Shaping a nanobody against a small archaeal protein

The target is DRJ31_04150, a UPF0235 family protein from a Candidatus Verstraetearchaeota archaeon. The site lies along its C-terminal helix, where leucines sit among lysines and glutamates, and extends to a neighbouring strand and loops. All structures here are computed, and every change in binding is a model's prediction rather than a measurement.

The target sequence: MGFVEDLGKAVRVKVCVKPQSGEDRFSLEGDELVYYTVEPLVKGRANASLVKALTKTLKVPREHVNIIYGVRDSVKVVEVRGVTVEEVKKRLLEALKKL

The starting nanobody, numbered sequentially rather than by an antibody scheme: QVQLQESGGGLVQPGGSLRLSCAASGSISSRNEMGWYRQTPGNQRELVATINFLDLTEYADSLKGRFTISRENAENTVYLQMNSLKPEDTAIYYCKYDGNVLRPGSPDYWGQGTQVTVSS

In the starting complex, the binder's Arg31 in CDR1 reaches the target's strand at Leu28. In CDR2, Phe53 lies against target Leu28 and Leu93, Leu54 against Leu93, and Leu56 against Lys89 and Lys90. In CDR3, Leu102 meets target Leu96, and Pro104 meets target Leu99. Each variant is built on the template, the best design so far, and compared with it. Mutations are always in the binder.

Would Leu54→Glu be considered an affinity-maturing change? No, it is predicted to erode affinity. This CDR2 leucine rests on the target's Leu93, and with glutamate the model cannot settle on a docked position. A carboxylate pressed against a leucine gives up water and gets no partner in return, which probably explains the loss.

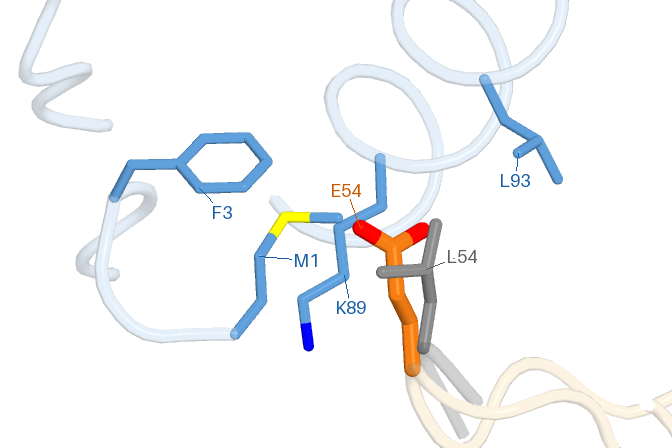
Leu54→Glu overlaid on the template's pose near target Phe3, Lys89 and Leu93, with the old side chain gray, the new one orange and the target's residues blue. Here and below, any dashes link polar atoms that lie close in one sampled model; the text counts only contacts that most of the models share.

Could Arg31→Trp give the binder a tighter hold on the target? No, the modelled hold is looser. Arginine leans on target Leu28 and hydrogen bonds to the backbone of Leu28 and Gly30, whereas the tryptophan variant has no dependable placement. A broad, rigid ring may be hard to fit so close to the target's backbone.

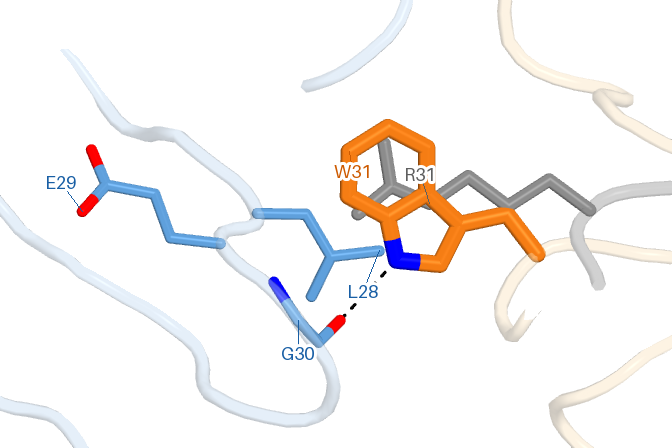
Arg31→Trp beside target Leu28, Glu29 and Gly30.

Is the Leu56→Glu variant better, worse or the same as the template? Worse, by prediction. Leu56 lies against target Lys89 and Lys90, so an acid might seem a natural partner, yet the docking becomes uncertain. A lysine carries a long hydrocarbon stalk beneath its charge, and leucine may be making use of those stalks.

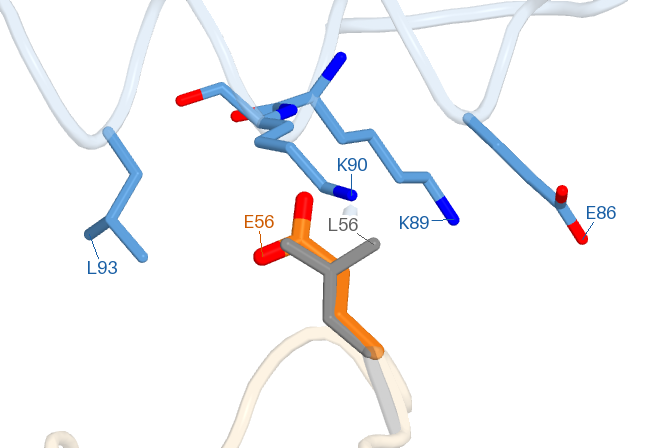
Leu56→Glu on the template's pose, with target Glu86, Lys89, Lys90 and Leu93.

How is the favourability of binding affected by Leu56→Gln + Leu102→Trp? It goes down in the model, and no clear complex emerges. Glutamine puts a polar group against the target's lysines, while tryptophan adds bulk where CDR3 meets target Leu96. Either could be responsible.

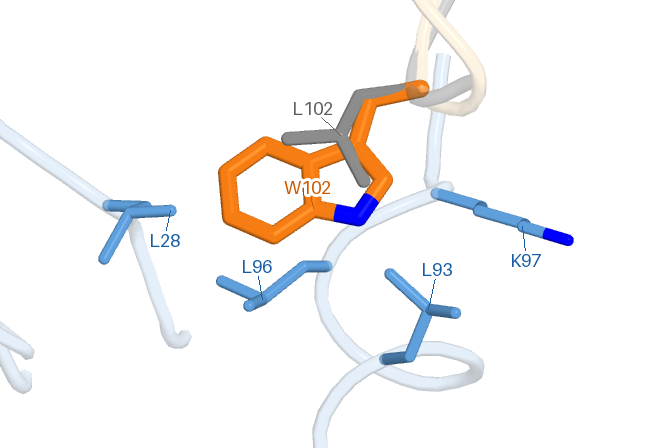
Leu102→Trp on the template's pose, with target Leu28, Leu93, Leu96 and Lys97.

Does Ile28→Thr + Val101→Ile improve, impair or maintain binding? It is predicted to improve it, and this variant becomes the template. Position 28 in CDR1 makes no lasting contact with either side chain. In CDR3, Val101 only grazes target Lys97, but isoleucine, longer by a carbon, settles against target Leu93. That added hydrophobic contact is a plausible explanation, though the mutations are not tested separately.

In the new template, the binder's Leu54 also reaches target Phe3 and hydrogen bonds through its own backbone to Lys89, and Leu56 extends to target Glu86.

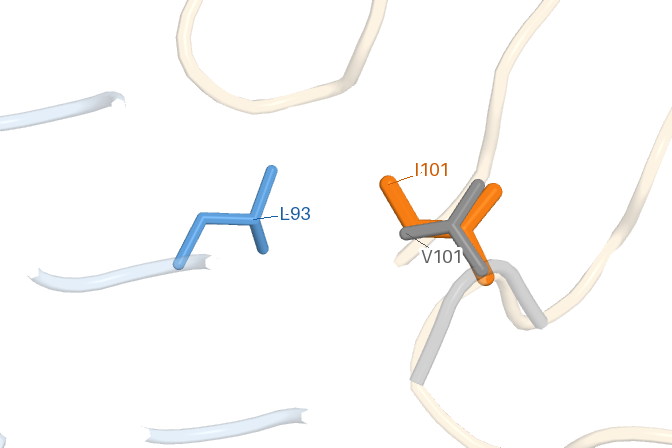
Val101→Ile next to target Leu93.

What is Leu54→Phe + Ile101→Tyr likely to do to binding? It is expected to diminish it sharply. Both original side chains touch target Leu93, with Leu54 also against Phe3, and with rings in their place the model finds no reliable arrangement. The space around Leu93 may be too tight for one or both aromatics.

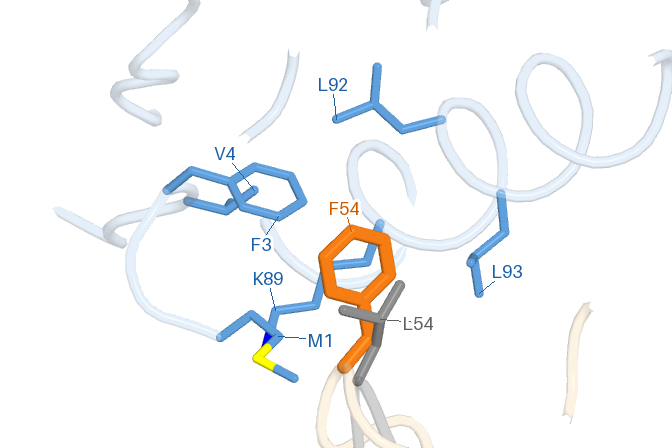
Leu54→Phe among target Met1, Phe3, Lys89, Leu92 and Leu93.

Would Ser29→Asn mature affinity? No, predicted affinity stays about flat, and the template keeps its serine. Neither residue at this CDR1 position engages the target consistently, so trading one small polar side chain for another has little to act on.

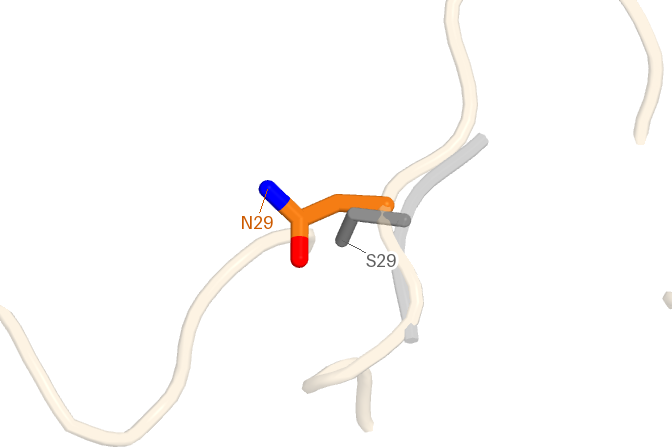
Ser29→Asn, with no target residue near enough to be drawn.

Could Leu54→Phe + Leu56→Phe tighten the binder's grip? No, the predicted grip is much looser. The leucines cover the target from Phe3 and Leu93 across to Glu86, Lys89 and Lys90, while the phenylalanine variant cannot be placed with any certainty. Both replacements are hydrophobic, so size or shape seems the likelier problem, at either position or both.

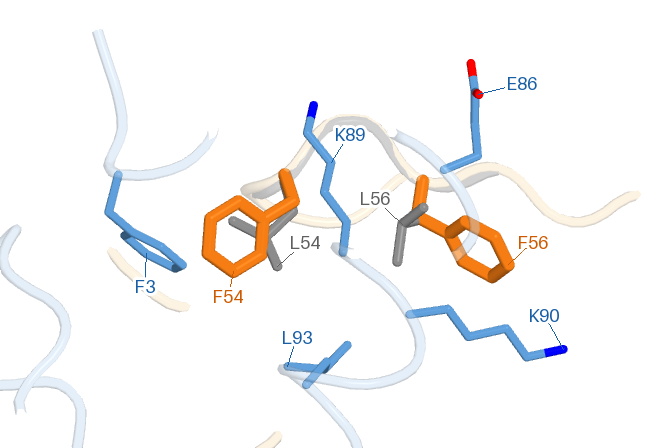
Leu54→Phe + Leu56→Phe on the template's pose, with target Phe3, Glu86, Lys89, Lys90 and Leu93.

How does the Asn52→Trp variant compare with the template? It is predicted to be far worse. Asn52, in CDR2, only brushes target Leu93, and tryptophan leaves the binding mode unresolved. A light contact need not mean there is room to fill: the large ring may crowd the helix or disturb the loop that carries the binder's Phe53 and Leu54.

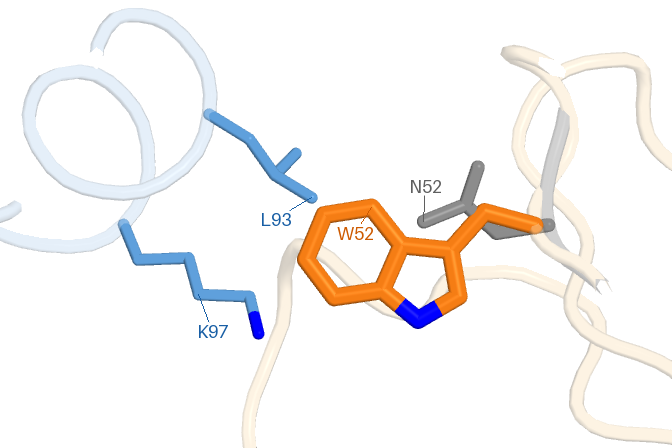
Asn52→Trp on the template's pose, near target Leu93 and Lys97.

What happens to the favourability of binding with Arg31→Tyr + Asn52→Trp? The computed favourability falls steeply. Arginine's bonds to the target backbone and asparagine's light touch on Leu93 give way to a complex the model cannot pin down. Asn52→Trp alone already brings a large loss, so this says little about the tyrosine, except that it offers no rescue.

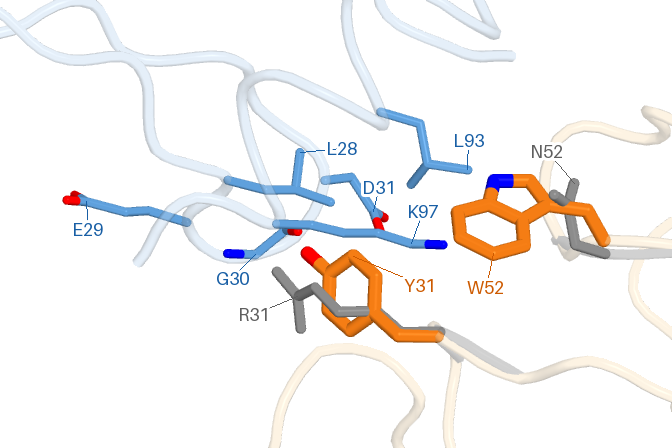
Arg31→Tyr + Asn52→Trp on the template's pose, with target Leu28, Gly30, Asp31, Leu93 and Lys97.

Will Asp108→Ala improve, impair or maintain binding? The model says it improves, and alanine is carried into the template. This CDR3 position stays clear of the target before and after, so the contacts do not explain the gain. An indirect effect on the loop's shape or charge is possible.

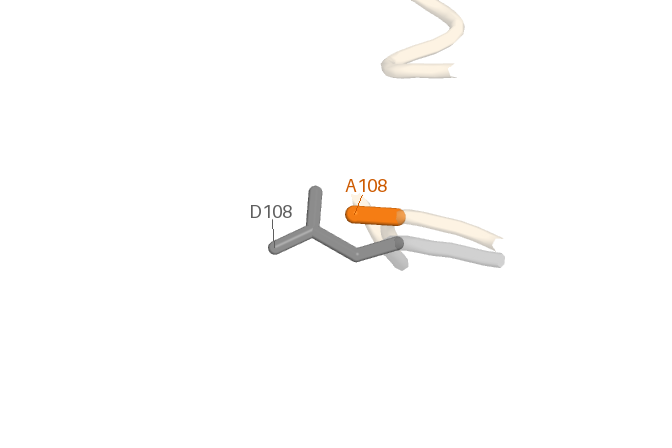
Asp108→Ala, with no target residue close enough to appear.

What should we expect from Phe53→Val + Leu56→Asp? Greatly diminished binding is predicted, with no trustworthy docking. Phe53 bridges the target's strand and helix at Leu28 and Leu93, a span valine is probably too short to cover. Aspartate, meanwhile, removes the hydrophobic surface against Lys89 and Lys90 and brings a like charge near target Glu86. Their shares of the loss cannot be separated.

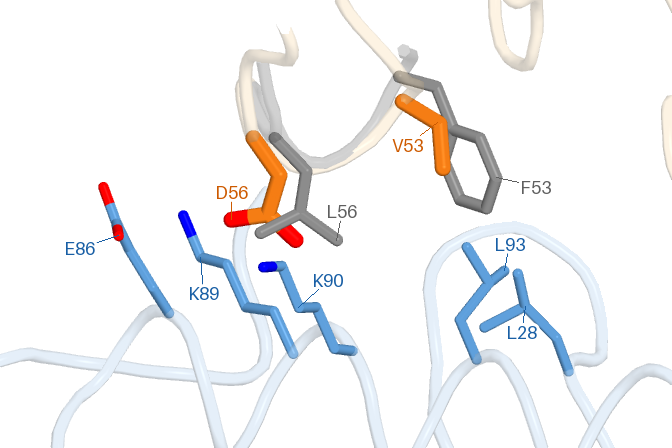
Phe53→Val + Leu56→Asp on the template's pose, with target Leu28, Glu86, Lys89, Lys90 and Leu93.

Does Arg31→Gly + Gly99→Gln count as affinity maturation? Yes, predicted affinity rises, and both mutations join the template. Glycine gives up arginine's hydrogen bonds and merely skims target Leu28, but the binder's neighbouring Ser30 now hydrogen bonds to the backbone of target Gly30 and to Asp31. Position 99 in CDR3 has no stable contact either way.

Removing the long side chain, or adding glycine's flexibility, may let CDR1 sit more comfortably against the target's loop. That would fit the poor showing of the variants with rings at position 31, although Gln99 could also be helping indirectly.

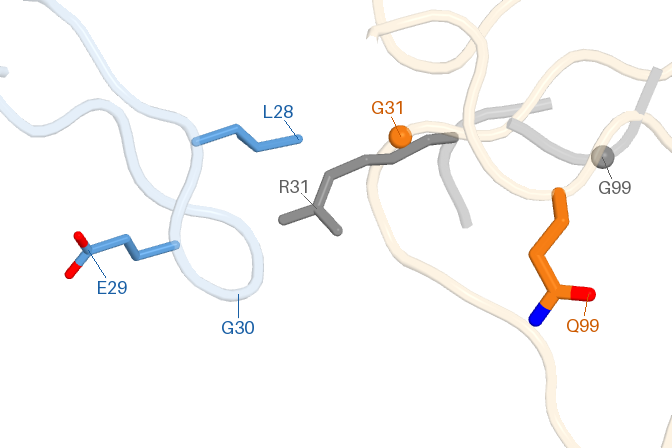
Arg31→Gly + Gly99→Gln, with target Leu28, Glu29 and Gly30.

Might Phe53→Val + Leu54→Ser strengthen the hold? No, the modelled hold is far weaker, and the binder's position becomes doubtful. Together the original residues cover target Phe3, Leu28, Lys89 and Leu93. Shrinking both, and making one polar, probably strips away much of the interface's hydrophobic centre.

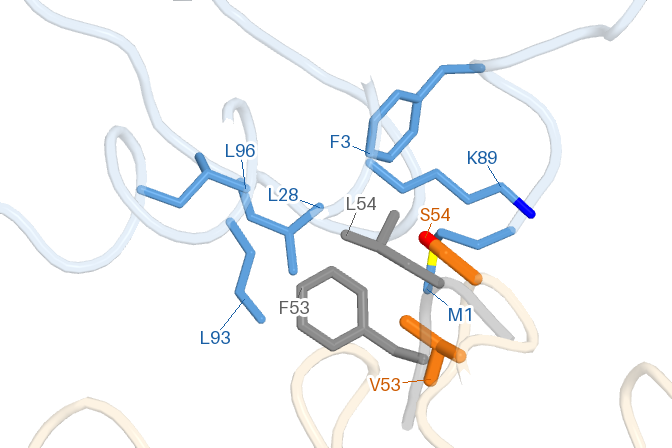
Phe53→Val + Leu54→Ser on the template's pose, with target Phe3, Leu28, Lys89, Leu93 and Leu96.

Is Phe53→Ile + Leu102→Arg better, worse or the same for binding? Much worse, according to the model, which finds no convincing fit. In this template Leu102 nestles against target Leu28 and Leu96, so arginine brings a charge into a greasy patch. Isoleucine stays hydrophobic but lacks the flat ring that spans Leu28 and Leu93. Either change might account for the result.

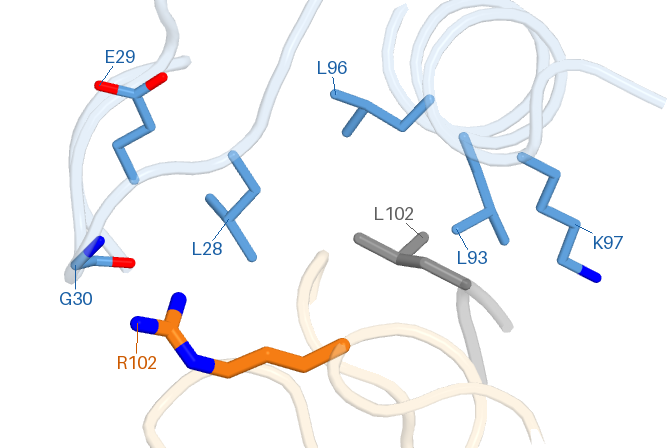
Leu102→Arg on the template's pose, with target Leu28, Leu93, Leu96 and Lys97.

How does Ser30→Thr + Leu102→Arg shift the favourability of binding? It drops a long way in the prediction, again without a well-defined complex. Threonine keeps a hydroxyl but adds a methyl where serine fits against target Gly30 and bonds to Asp31. Arginine once more replaces the contact with Leu28 and Leu96. Its presence in both of these poor variants makes it a suspect, but it is never tried alone.

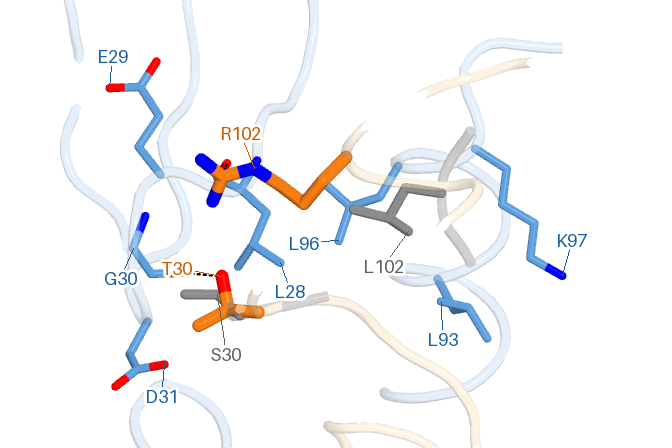
Ser30→Thr + Leu102→Arg, with target Leu28, Gly30, Asp31, Leu93 and Leu96.

Does Leu56→Tyr help binding, harm it or leave it alone? It is predicted to harm it badly. Tyrosine still lies against target Lys89 and Lys90, but loses leucine's contact with Glu86. That difference seems small for so large a drop, so the contacts explain only part of it. Taken with the other replacements here, it suggests that leucine's compact shape matters along with its hydrophobicity.

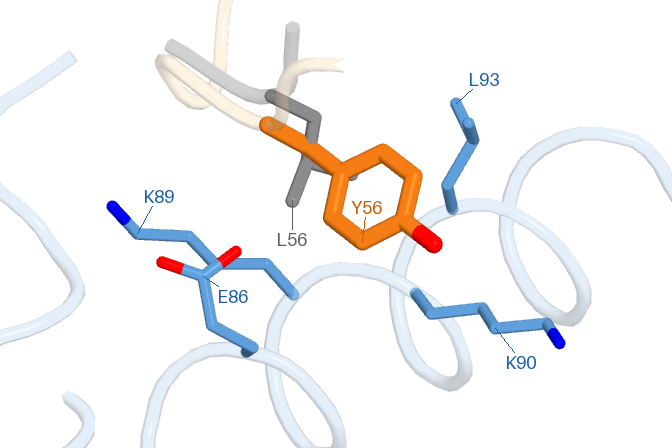
Leu56→Tyr beside target Glu86, Lys89, Lys90 and Leu93.

What is Ile101→Met likely to do? It is expected to diminish binding, so isoleucine stays. Methionine keeps the contact with target Leu93, but over in CDR1 the binder's Ser30 loses its hydrogen bond to target Asp31. Swapping a branched side chain for a flexible one may shift how the whole nanobody sits.

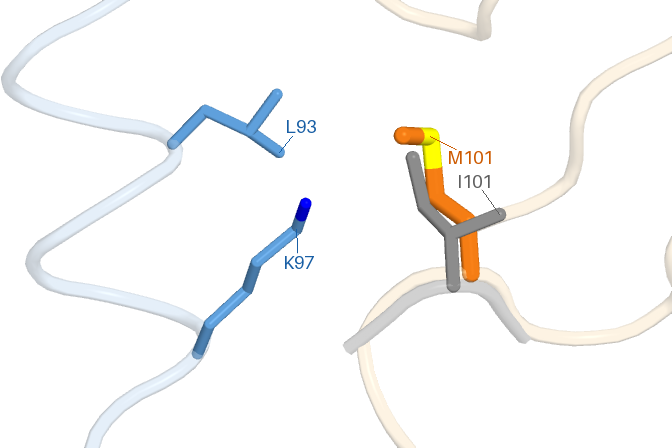
Ile101→Met near target Leu93 and Lys97.

The best design overall carries Ile28→Thr + Arg31→Gly + Gly99→Gln + Val101→Ile + Asp108→Ala. It is predicted to bind far better than the starting nanobody, and the model is confident about its interface.

Its sequence: QVQLQESGGGLVQPGGSLRLSCAASGSTSSGNEMGWYRQTPGNQRELVATINFLDLTEYADSLKGRFTISRENAENTVYLQMNSLKPEDTAIYYCKYDQNILRPGSPAYWGQGTQVTVSS

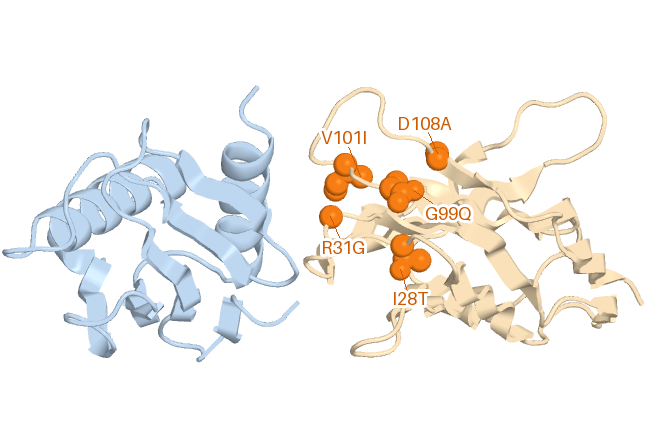
The final complex, with the target pale blue, the binder pale orange and the side chains that differ from the start as orange spheres.

For this target, the predictions favor a closely fitted hydrophobic surface centred on its Leu93 and flanked by its Phe3, Leu28 and Leu96. On the binder, that means phenylalanine at 53 to bridge strand and helix, leucine at 54 against Phe3, Lys89 and Leu93, isoleucine at 101 against Leu93, and leucine at 102 against Leu28 and Leu96. Even the charged stretch of Glu86, Lys89 and Lys90 is best met by leucine at 56, among the residues tried. At the polar edge, the favored arrangement is a small serine at 30, hydrogen bonding to target Gly30 and Asp31, with glycine beside it at 31. Alanine at 108 is also favored, for reasons the contacts do not reveal.

The predictions argue against acids at binder positions 54 and 56, large rings at 31, 52 and 56, and methionine at 101. On the weaker evidence of paired mutations, they also discourage shrinking Phe53, putting rings at 54 or 101, and placing arginine or tryptophan at 102. Throughout, matching the shape of the site appears to count for more than adding bulk or opposite charge.